# Substitutions in a nanobody designed against a PqqD family protein

Target, a PqqD family protein from Eubacteriales (possibly a single domain): MKVKSGLMLREIAGEWVVVPLGARVVELNGIITLTESGAFLWRLLEKGAEENELTAALLKEYDIDEATARSDIGRFLDTIRQNSLCEAEVAKEAGEVK

Starting nanobody binder, numbered sequentially along the chain: QVQLQESGGGLVQAGDSLRLSCAASGRTSSIVASGWFRQAPGKEREFVAGIMTDDGITHYADFVKGRFTISRDNVKNTVYLQMNSLKPEDTAVYYCAALEIIYVGGTLVFIYYWGQGTQVTVSS

The predicted pose of the binder on its target:
């Protein structure tokens, strides 16, 4: 899972904003902003990451339990999916390993 | 209030190069990104290339395949598109665009500015 290469994260007026260089995905849905933890997860997705890697990173960075981390990641990924912010993926085997 | 003026279009042969320019004037301090789009007759406007104002990171449409280069002169507030190895398929009106992000009433707002367009025609 990797965010589209034309989407740039910038801090603008104290907000983390997804800035589109050519994606028109946000024109109809308004501006996409992220929380501080959302910005942290976004930087991982810039390099490519799977959901278990996001969960592990969030638990390591913040003092929260696994249920909270998975809920936060669920909300983050909902934002990503609703706005089509990730590159289209070819079906992969690796995302199903325990 | 930003005004964009394109120049550099024209009629060329396949394989030729052109350099498009886009001069920005007005209140440009909140422009975070600039870019080029194009529209061929009967087709929708499509993205060509974009550049971030702060650090110059670029993004290109897949069809560019290294033939075009976007750049910016921050002193002149001018964005360029160097187009090499032109093909008849590149025939279109090319539009400069700028993205402004401002804070209005507690909410961030995207504002897009567009130039009038410059015609590029590539004959075979």
């Amino acid at each position: 899972m990797k965010v589209k290469s034309g989407l740039m994260l910038r801090e603008i007026a104290g907000e983390w904003v997804v800035v589109p260089l050519g994606a028109r995905v946000v024109e109809l849905n308004g501006i996409i902003t992220l929380t501080e933890s959302g910005a942290f997860l976004w930087r991982l997705l810039e390099k490519g990451a799977e959901e278990n890697e996001l969960t592990a990173a969030l638990l390591k960075e913040y003092d929260i339990d696994e249920a909270t981390a998975r809920s936060d990641i669920g909300r983050f990924l909902d934002t990503i999916r609703q706005n089509s912010l990730c590159e289209a993926e070819v079906a992969k085997e690796a995302g199903e390993v325990k | 209030q930003v005004q964009l003026q394109e120049s550099g279009g024209g009629l060329v042969q396949a394989g030729d190069s052109l350099r498009l320019s886009c001069a920005a004037s007005g209140r440009t301090s909140s422009i975070v990104a600039s870019g080029w789009f194009r529209q061929a007759p009967g087709k929708e406007r499509e993205f060509v290339a974009g550049i971030m104002t702060d650090d110059g990171i670029t993004h290109y449409a897949d069809f560019v395949k290294g033939r075009f280069t976007i750049s910016r002169d921050n002193v002149k507030n001018t964005v360029y598109l160097q187009m090499n190895s032109l093909k008849p398929e590149d025939t279109a009106v090319y539009y400069c665009a700028a993205l402004e992000i401002i804070y209005v009433g507690g909410t961030l707002v995207f504002i897009y500015y567009w130039g009038q367009g410059t015609q590029v025609t590539v004959s075979s």

All structures and binding outcomes described here were computed rather than measured.

## Trial 1: I51→L/H59→V/Y103→F

In the binder's CDR2, I51 grazed target L21 and H59 lay against target S5, G6 and L21. Y103, in CDR3, contacted target A13. Predicted affinity was lower with these substitutions, so the starting design remained the baseline. L51 behaved like the isoleucine, V59 exchanged target S5 for M8, and F103 had no persistent partner. Either lost contact may have contributed.

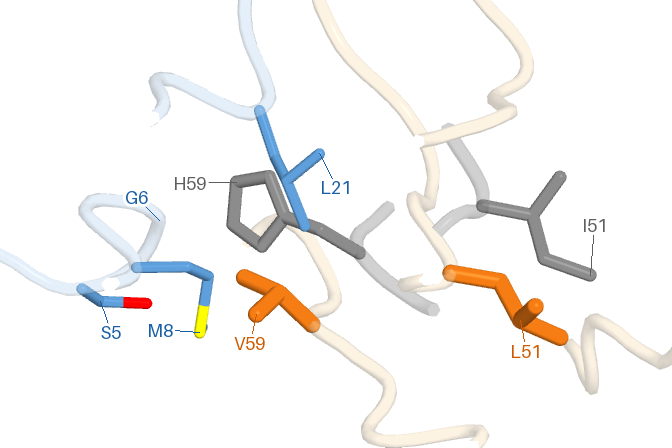
H59→V and I51→L are shown with target S5, G6, M8 and L21, with old side chains in gray, new ones in orange and target residues in blue. Throughout, dashed lines are the polar contacts of just the one model drawn; the description keeps to bonds found in a majority of the models.

## Trial 2: I57→V/L99→M/L108→T

Binder I57 (CDR2) rested on target M8. In CDR3, L99 skimmed target V19 and P20, while L108 packed against target E15 and I31. The calculation disfavored the variant. V57 kept its contact, M99 engaged V19 and P20 more fully, and T108 hydrogen-bonded to E15 while retaining I31. Binder Y103 gained a hydrogen bond to the backbone of target I12, but binder I101 lost its packing there. The new polar contacts may not have repaid the lost nonpolar burial.

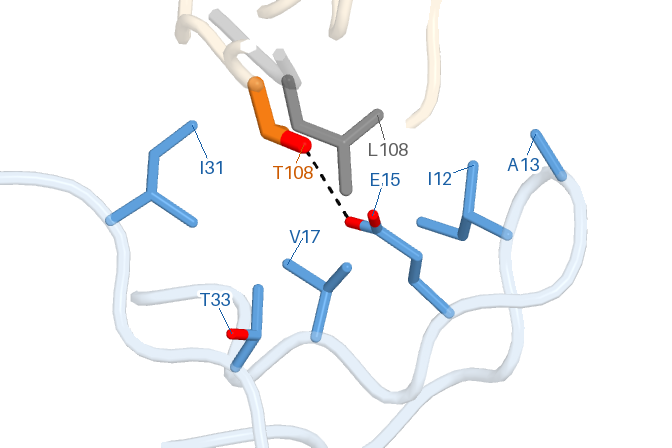
L108→T is shown with target I12, E15, V17 and I31.

## Trial 3: D55→K/T58→Q/Y103→V

Binder D55 (CDR2) formed a salt bridge with target R10, T58 had no regular partner, and Y103 touched target A13. The substitutions were predicted to destabilize the complex severely, and no reliable binding geometry emerged. Placing a positive charge beside R10 was a plausible cause, although it was not tested alone.

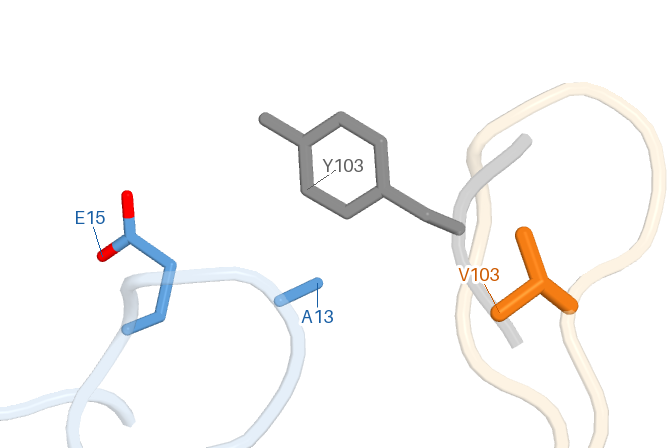
Y103→V is shown with target A13 and E15.

## Trial 4: Y103→K/F110→A/I111→N

Within the binder's CDR3, Y103 contacted target A13, F110 covered target V17, P20 and I31, and I111 made no lasting contact. The modelled interaction became stronger, and this variant became the baseline.

K103 still packed against A13, and added a hydrogen bond to its backbone and a salt bridge with target E15. A110 retained only I31, and N111 remained unengaged. Elsewhere, binder L99 settled on target P20, and framework residues F37 and W114 reached target helix residues V25 and V26, respectively. Lysine's long, positively charged side chain suited the acidic E15, and removing the phenyl ring may have let the surfaces approach differently. Neither effect was isolated.

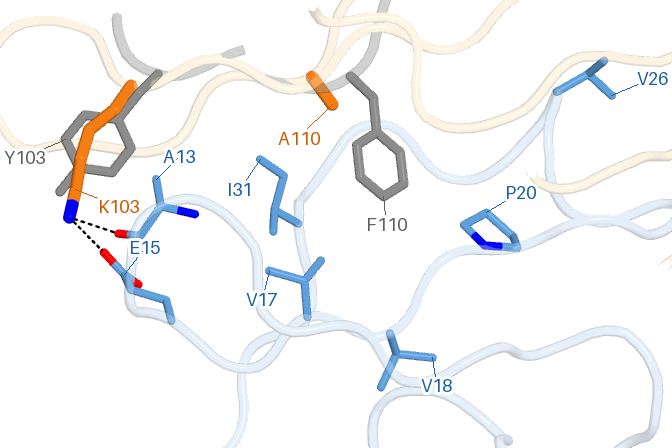
F110→A and Y103→K are shown with target A13, E15, V17, P20 and I31.

## Trial 5: G50→H/I51→R/L99→F

Binder G50 and I51, both in CDR2, lay at the edge of target L21, and L99 rested on target P20. This combination was predicted to be deleterious. H50 packed against L21 and hydrogen-bonded to the backbone of target G22, F99 touched target V19 and P20, and R51 found no steady partner. However, binder F37 lost target V25, and binder F47 lost target L21 and A23. The added bulk may have pushed the target off the framework.

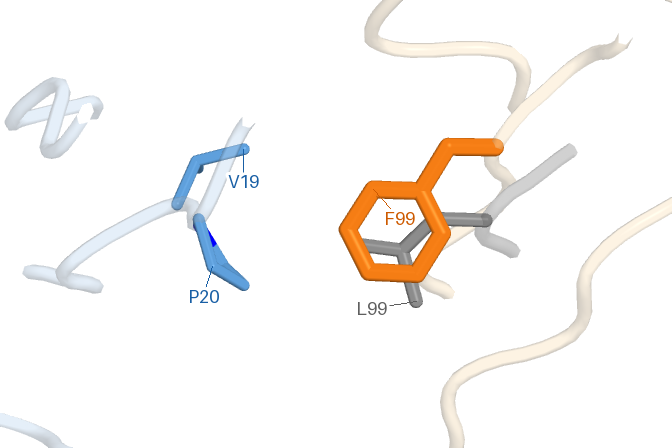
L99→F is shown with target V19 and P20.

## Trial 6: I101→S

Binder I101, in CDR3, packed against I12 on a target strand. Serine gave lower predicted affinity. It still touched I12, as binder V32 now did too, but a small polar side chain probably buried this hydrophobic residue less well.

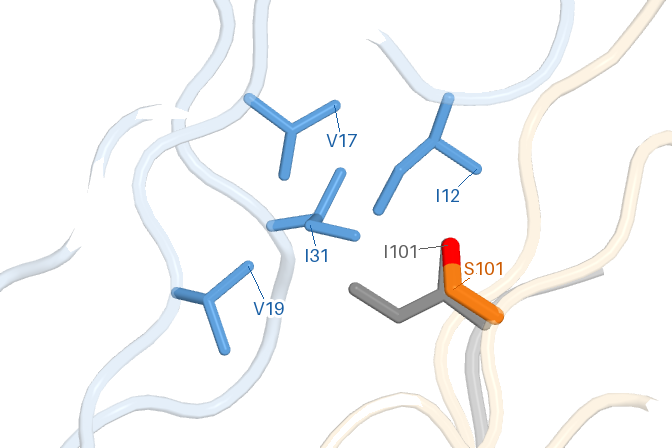
I101→S is shown with target I12, V17, V19 and I31.

## Trial 7: I51→A/L99→R/I101→L

Binder I51 brushed target L21, while L99 and I101 contacted target P20 and I12, respectively. The modelled interaction weakened. All three contacts persisted and L101 also reached target I31, so the contacts did not explain the result. An arginine in nonpolar surroundings was one possible cost.

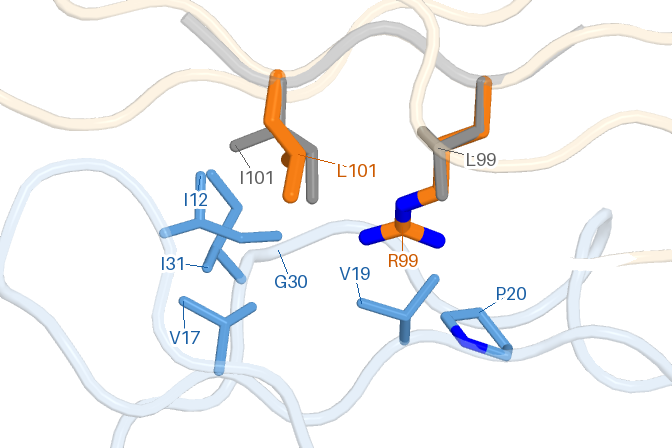
I101→L and L99→R are shown with target I12, V19, P20 and I31.

## Trial 8: A110→G

The methyl group of binder A110 sat against target I31. Its removal was predicted to be neutral, and alanine was kept. G110 made only marginal contact, and binder I101 replaced L108 against I31, which may have compensated.

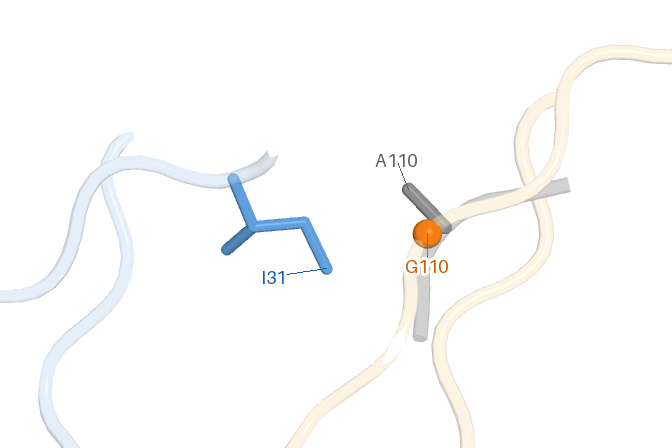
A110→G is shown with target I31.

## Trial 9: I57→L/L108→N/V109→M

Binder I57 contacted target M8, L108 lay across target E15 and I31, and its CDR3 neighbor V109 grazed I31. The variant was disfavored by the calculation. L57 and M109 reproduced the earlier contacts. N108 hydrogen-bonded to target E15 and the I12 backbone but no longer packed against I31, and binder K103 lost its salt bridge with E15. These losses probably outweighed the new hydrogen bonds.

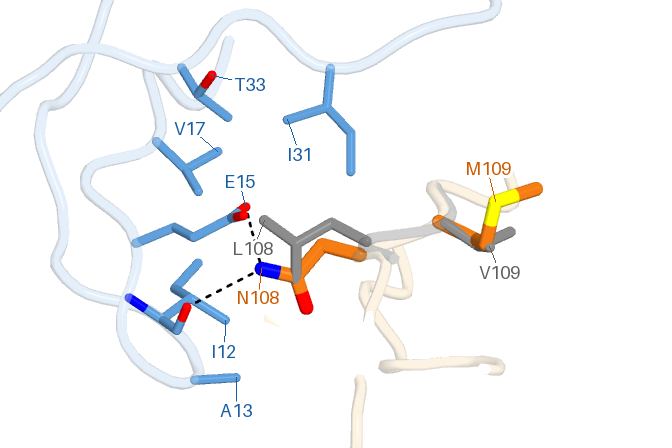
L108→N and V109→M are shown with target I12, E15 and I31.

## Trial 10: A110→M

Binder A110 touched only target I31. With methionine, predicted affinity was essentially unchanged, and the baseline stood. M110 retained I31, while binder W114 lost target V26. Together with the glycine result, this suggested a position tolerant of different sizes.

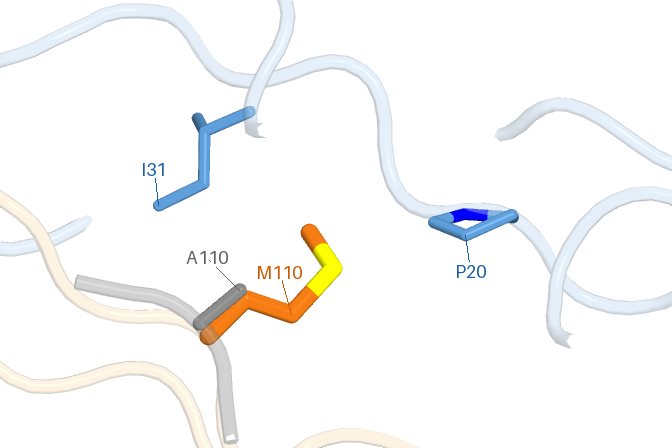
A110→M is shown with target P20 and I31.

## Trial 11: G50→I/D55→Y/L108→Y

Binder G50 bordered target L21, D55 paired with target R10, and L108 contacted target E15 and I31. Predicted affinity was much lower, and the binder could not be placed with confidence. Removing the charge opposite R10 or crowding the interface with larger side chains could each have been responsible.

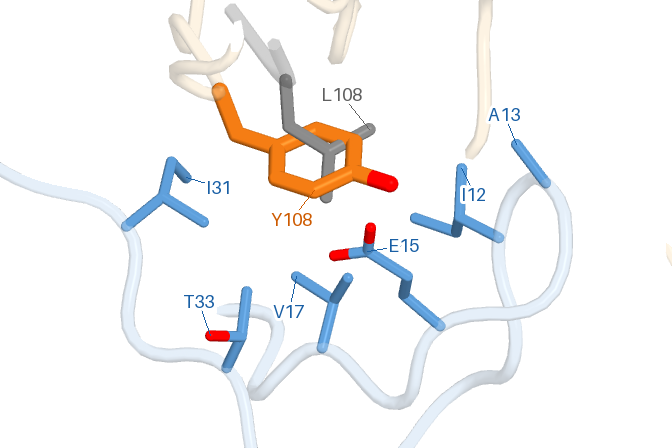
L108→Y is shown with target I12, E15, V17 and I31.

## Trial 12: I57→Y

Binder I57 lay against target M8. The calculation showed no clear preference between isoleucine and tyrosine, so isoleucine stayed. Y57 kept M8 and extended to target L21, suggesting room for a ring but little to gain from one.

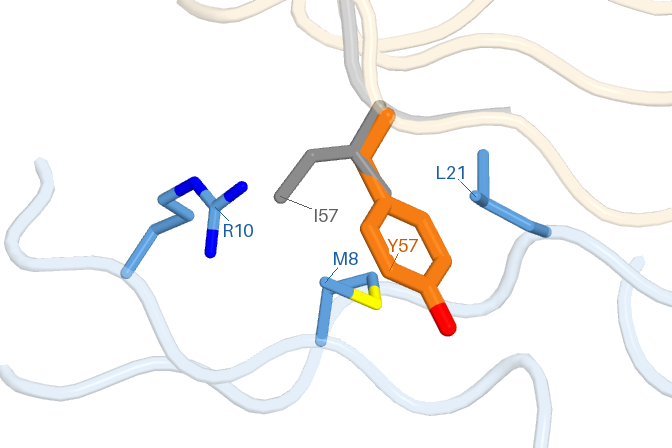
I57→Y is shown with target M8, R10 and L21.

## Trial 13: L108→D

Binder L108 spanned target E15 and I31. Aspartate was predicted to destabilize the complex. It still touched I31 but brought a negative charge close to E15. Repulsion and reduced hydrophobic surface were the likely reasons, the latter shared with the earlier threonine and asparagine variants.

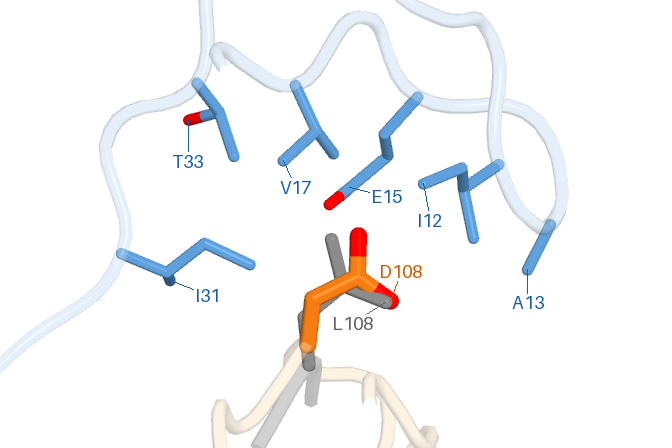
L108→D is shown with target I12, E15, V17 and I31.

## Trial 14: M52→E/I101→F/L108→T

Binder M52, in CDR2, nestled among target M8, R10, V19 and L21. I101 contacted target I12, and L108 contacted target E15 and I31. The substitutions were predicted to be strongly deleterious and yielded no dependable pose. Despite the nearby R10, glutamate probably suited the largely hydrophobic site of M52 poorly, though the CDR3 changes may also have contributed.

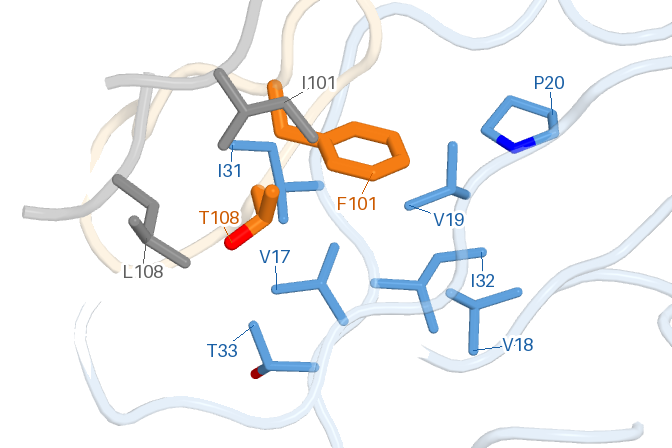
L108→T and I101→F are shown with target V17, V19, P20 and I31, with the variant laid onto the earlier design's pose.

## Trial 15: G106→R

Binder G106, in CDR3, made only glancing contact with target E15. Arginine left the modelled interaction about as strong as before and was not retained. R106 stayed peripheral and formed no salt bridge, apparently too far from E15 to exploit its charge.

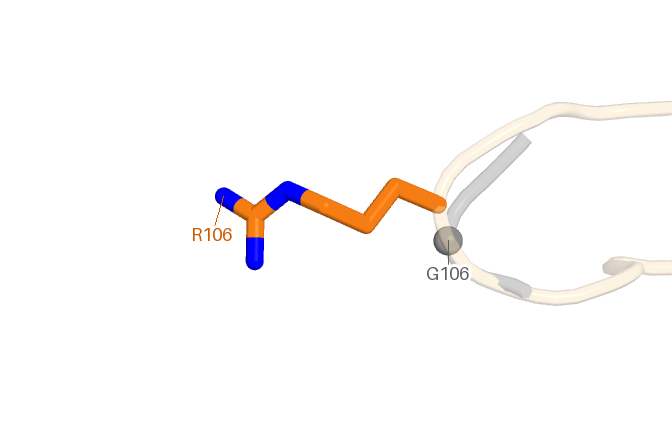
G106→R is shown, with no target residue close enough to be drawn.

## Trial 16: D55→W/I101→T/V109→S

Binder D55 formed the salt bridge with target R10, I101 contacted target I12, and V109 skimmed target I31. The calculation strongly disfavored this variant, whose placement on the target was uncertain. Every replacement of D55 had ended this way, suggesting that the charge pair mattered, although other substitutions always accompanied it.

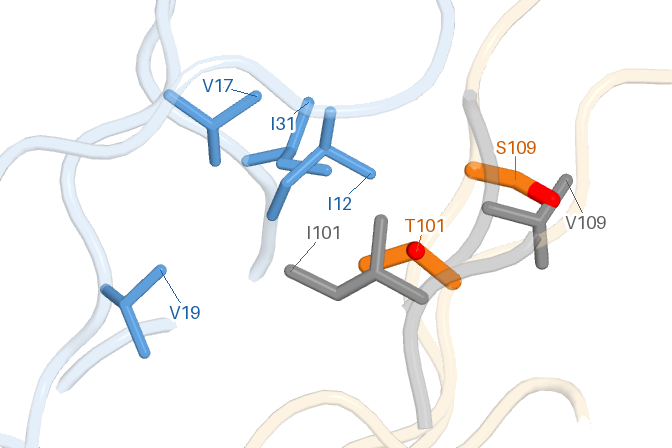
I101→T and V109→S are shown with target I12, V17, V19 and I31.

## Trial 17: I57→L

Binder I57, which touched target M8, was now changed to leucine alone. The predicted effect was neutral, and the baseline was unchanged. L57 preserved the contact, which pointed to L108→N or V109→M as the likelier cause of the decline in trial 9.

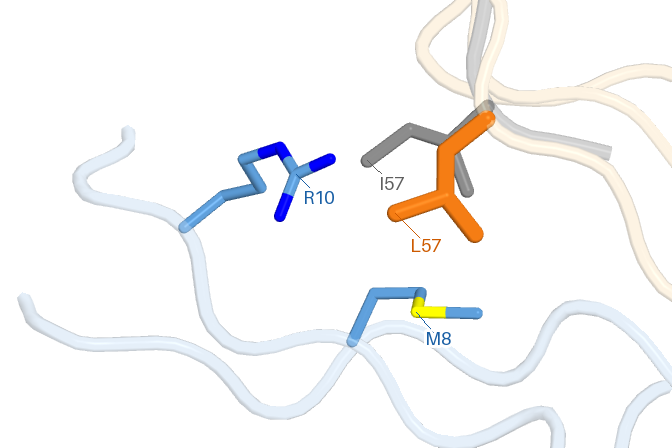
I57→L is shown with target M8 and R10.

## Trial 18: A33→Y/K103→R/A110→M

Binder A33, in CDR1, lightly touched target V19 and L21. K103 engaged target A13 and E15, and A110 contacted target I31. The modelled interaction became far weaker.

Y33 packed against target L21 and V25 and hydrogen-bonded to the G22 backbone. R103 kept both polar interactions but lost the packing on A13, while M110 spread over target P20, G30 and I31. Binder I101 also reached I31, but F37, F47 and M52 lost target V25, L21 and V19, respectively. Since A110→M alone had been neutral, wedging by the tyrosine was a plausible explanation, though a cost from the arginine could not be excluded.

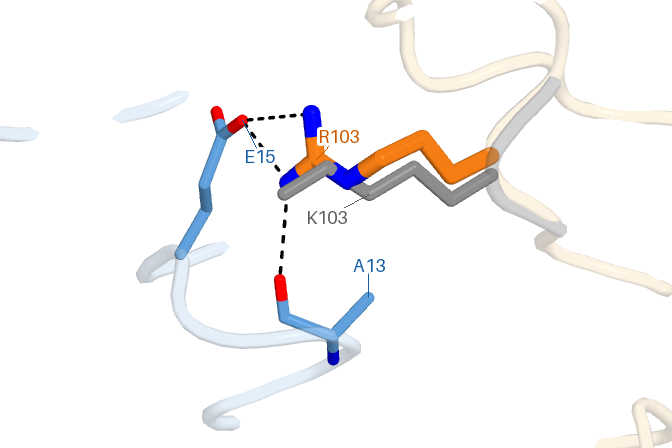
K103→R is shown with target A13 and E15.

## Trial 19: Y112→L

Binder Y112, in CDR3, lay against target V25. Leucine was predicted to be beneficial and was carried forward. L112 contacted both V25 and V26 of the target, and binder L99 also gained V25. The smaller aliphatic side chain probably fitted these helical valines more closely than the ring had.

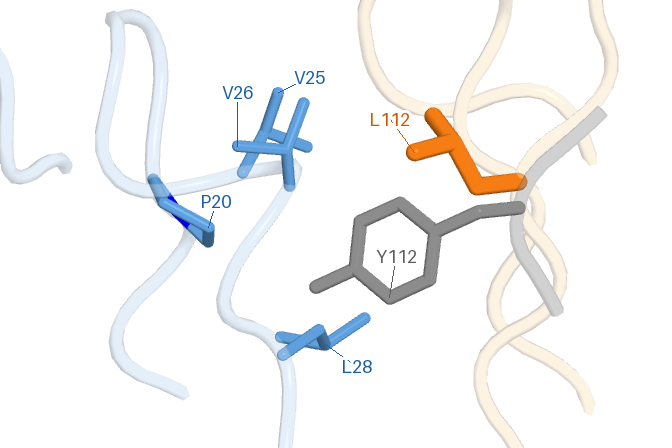
Y112→L is shown with target P20, V25, V26 and L28.

## Final design

The best design carried Y103→K/F110→A/I111→N/Y112→L. Its predicted affinity was higher than that of the starting nanobody, and its interface was modelled with confidence.

Final sequence: QVQLQESGGGLVQAGDSLRLSCAASGRTSSIVASGWFRQAPGKEREFVAGIMTDDGITHYADFVKGRFTISRDNVKNTVYLQMNSLKPEDTAVYYCAALEIIKVGGTLVANLYWGQGTQVTVSS

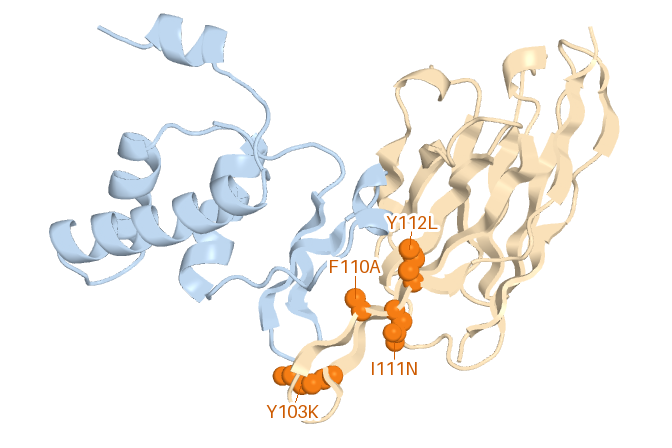
The whole final complex is shown with the target in pale blue, the binder in pale orange and side chains that differ from the start as orange spheres.

## What the predictions favored

The predictions favored a largely hydrophobic interface with charge pairs at two sites. Binder D54 and D55 paired with target R10, and binder K103 paired with target E15 while bonding to the A13 backbone. The evidence for these charges came from combined substitutions.

Single substitutions supported binder isoleucine over serine at 101, against target I12; leucine over aspartate at 108, against target E15 and I31; and leucine over tyrosine at 112, against target V25 and V26. Binder M52, H59 and F47 surrounded target L21, while F37, L99 and W114 helped cover the helical valines. Binder positions 57, 106 and 110 tolerated the alternatives tested singly, without predicted gain.

The calculations argued against an acid beside target E15 and against small polar residues at binder positions 101 and 108. Less directly, they argued against replacing binder D55, M52 or L99, and against bulk at binder positions 33 and 50, where new contacts came with the loss of existing framework packing.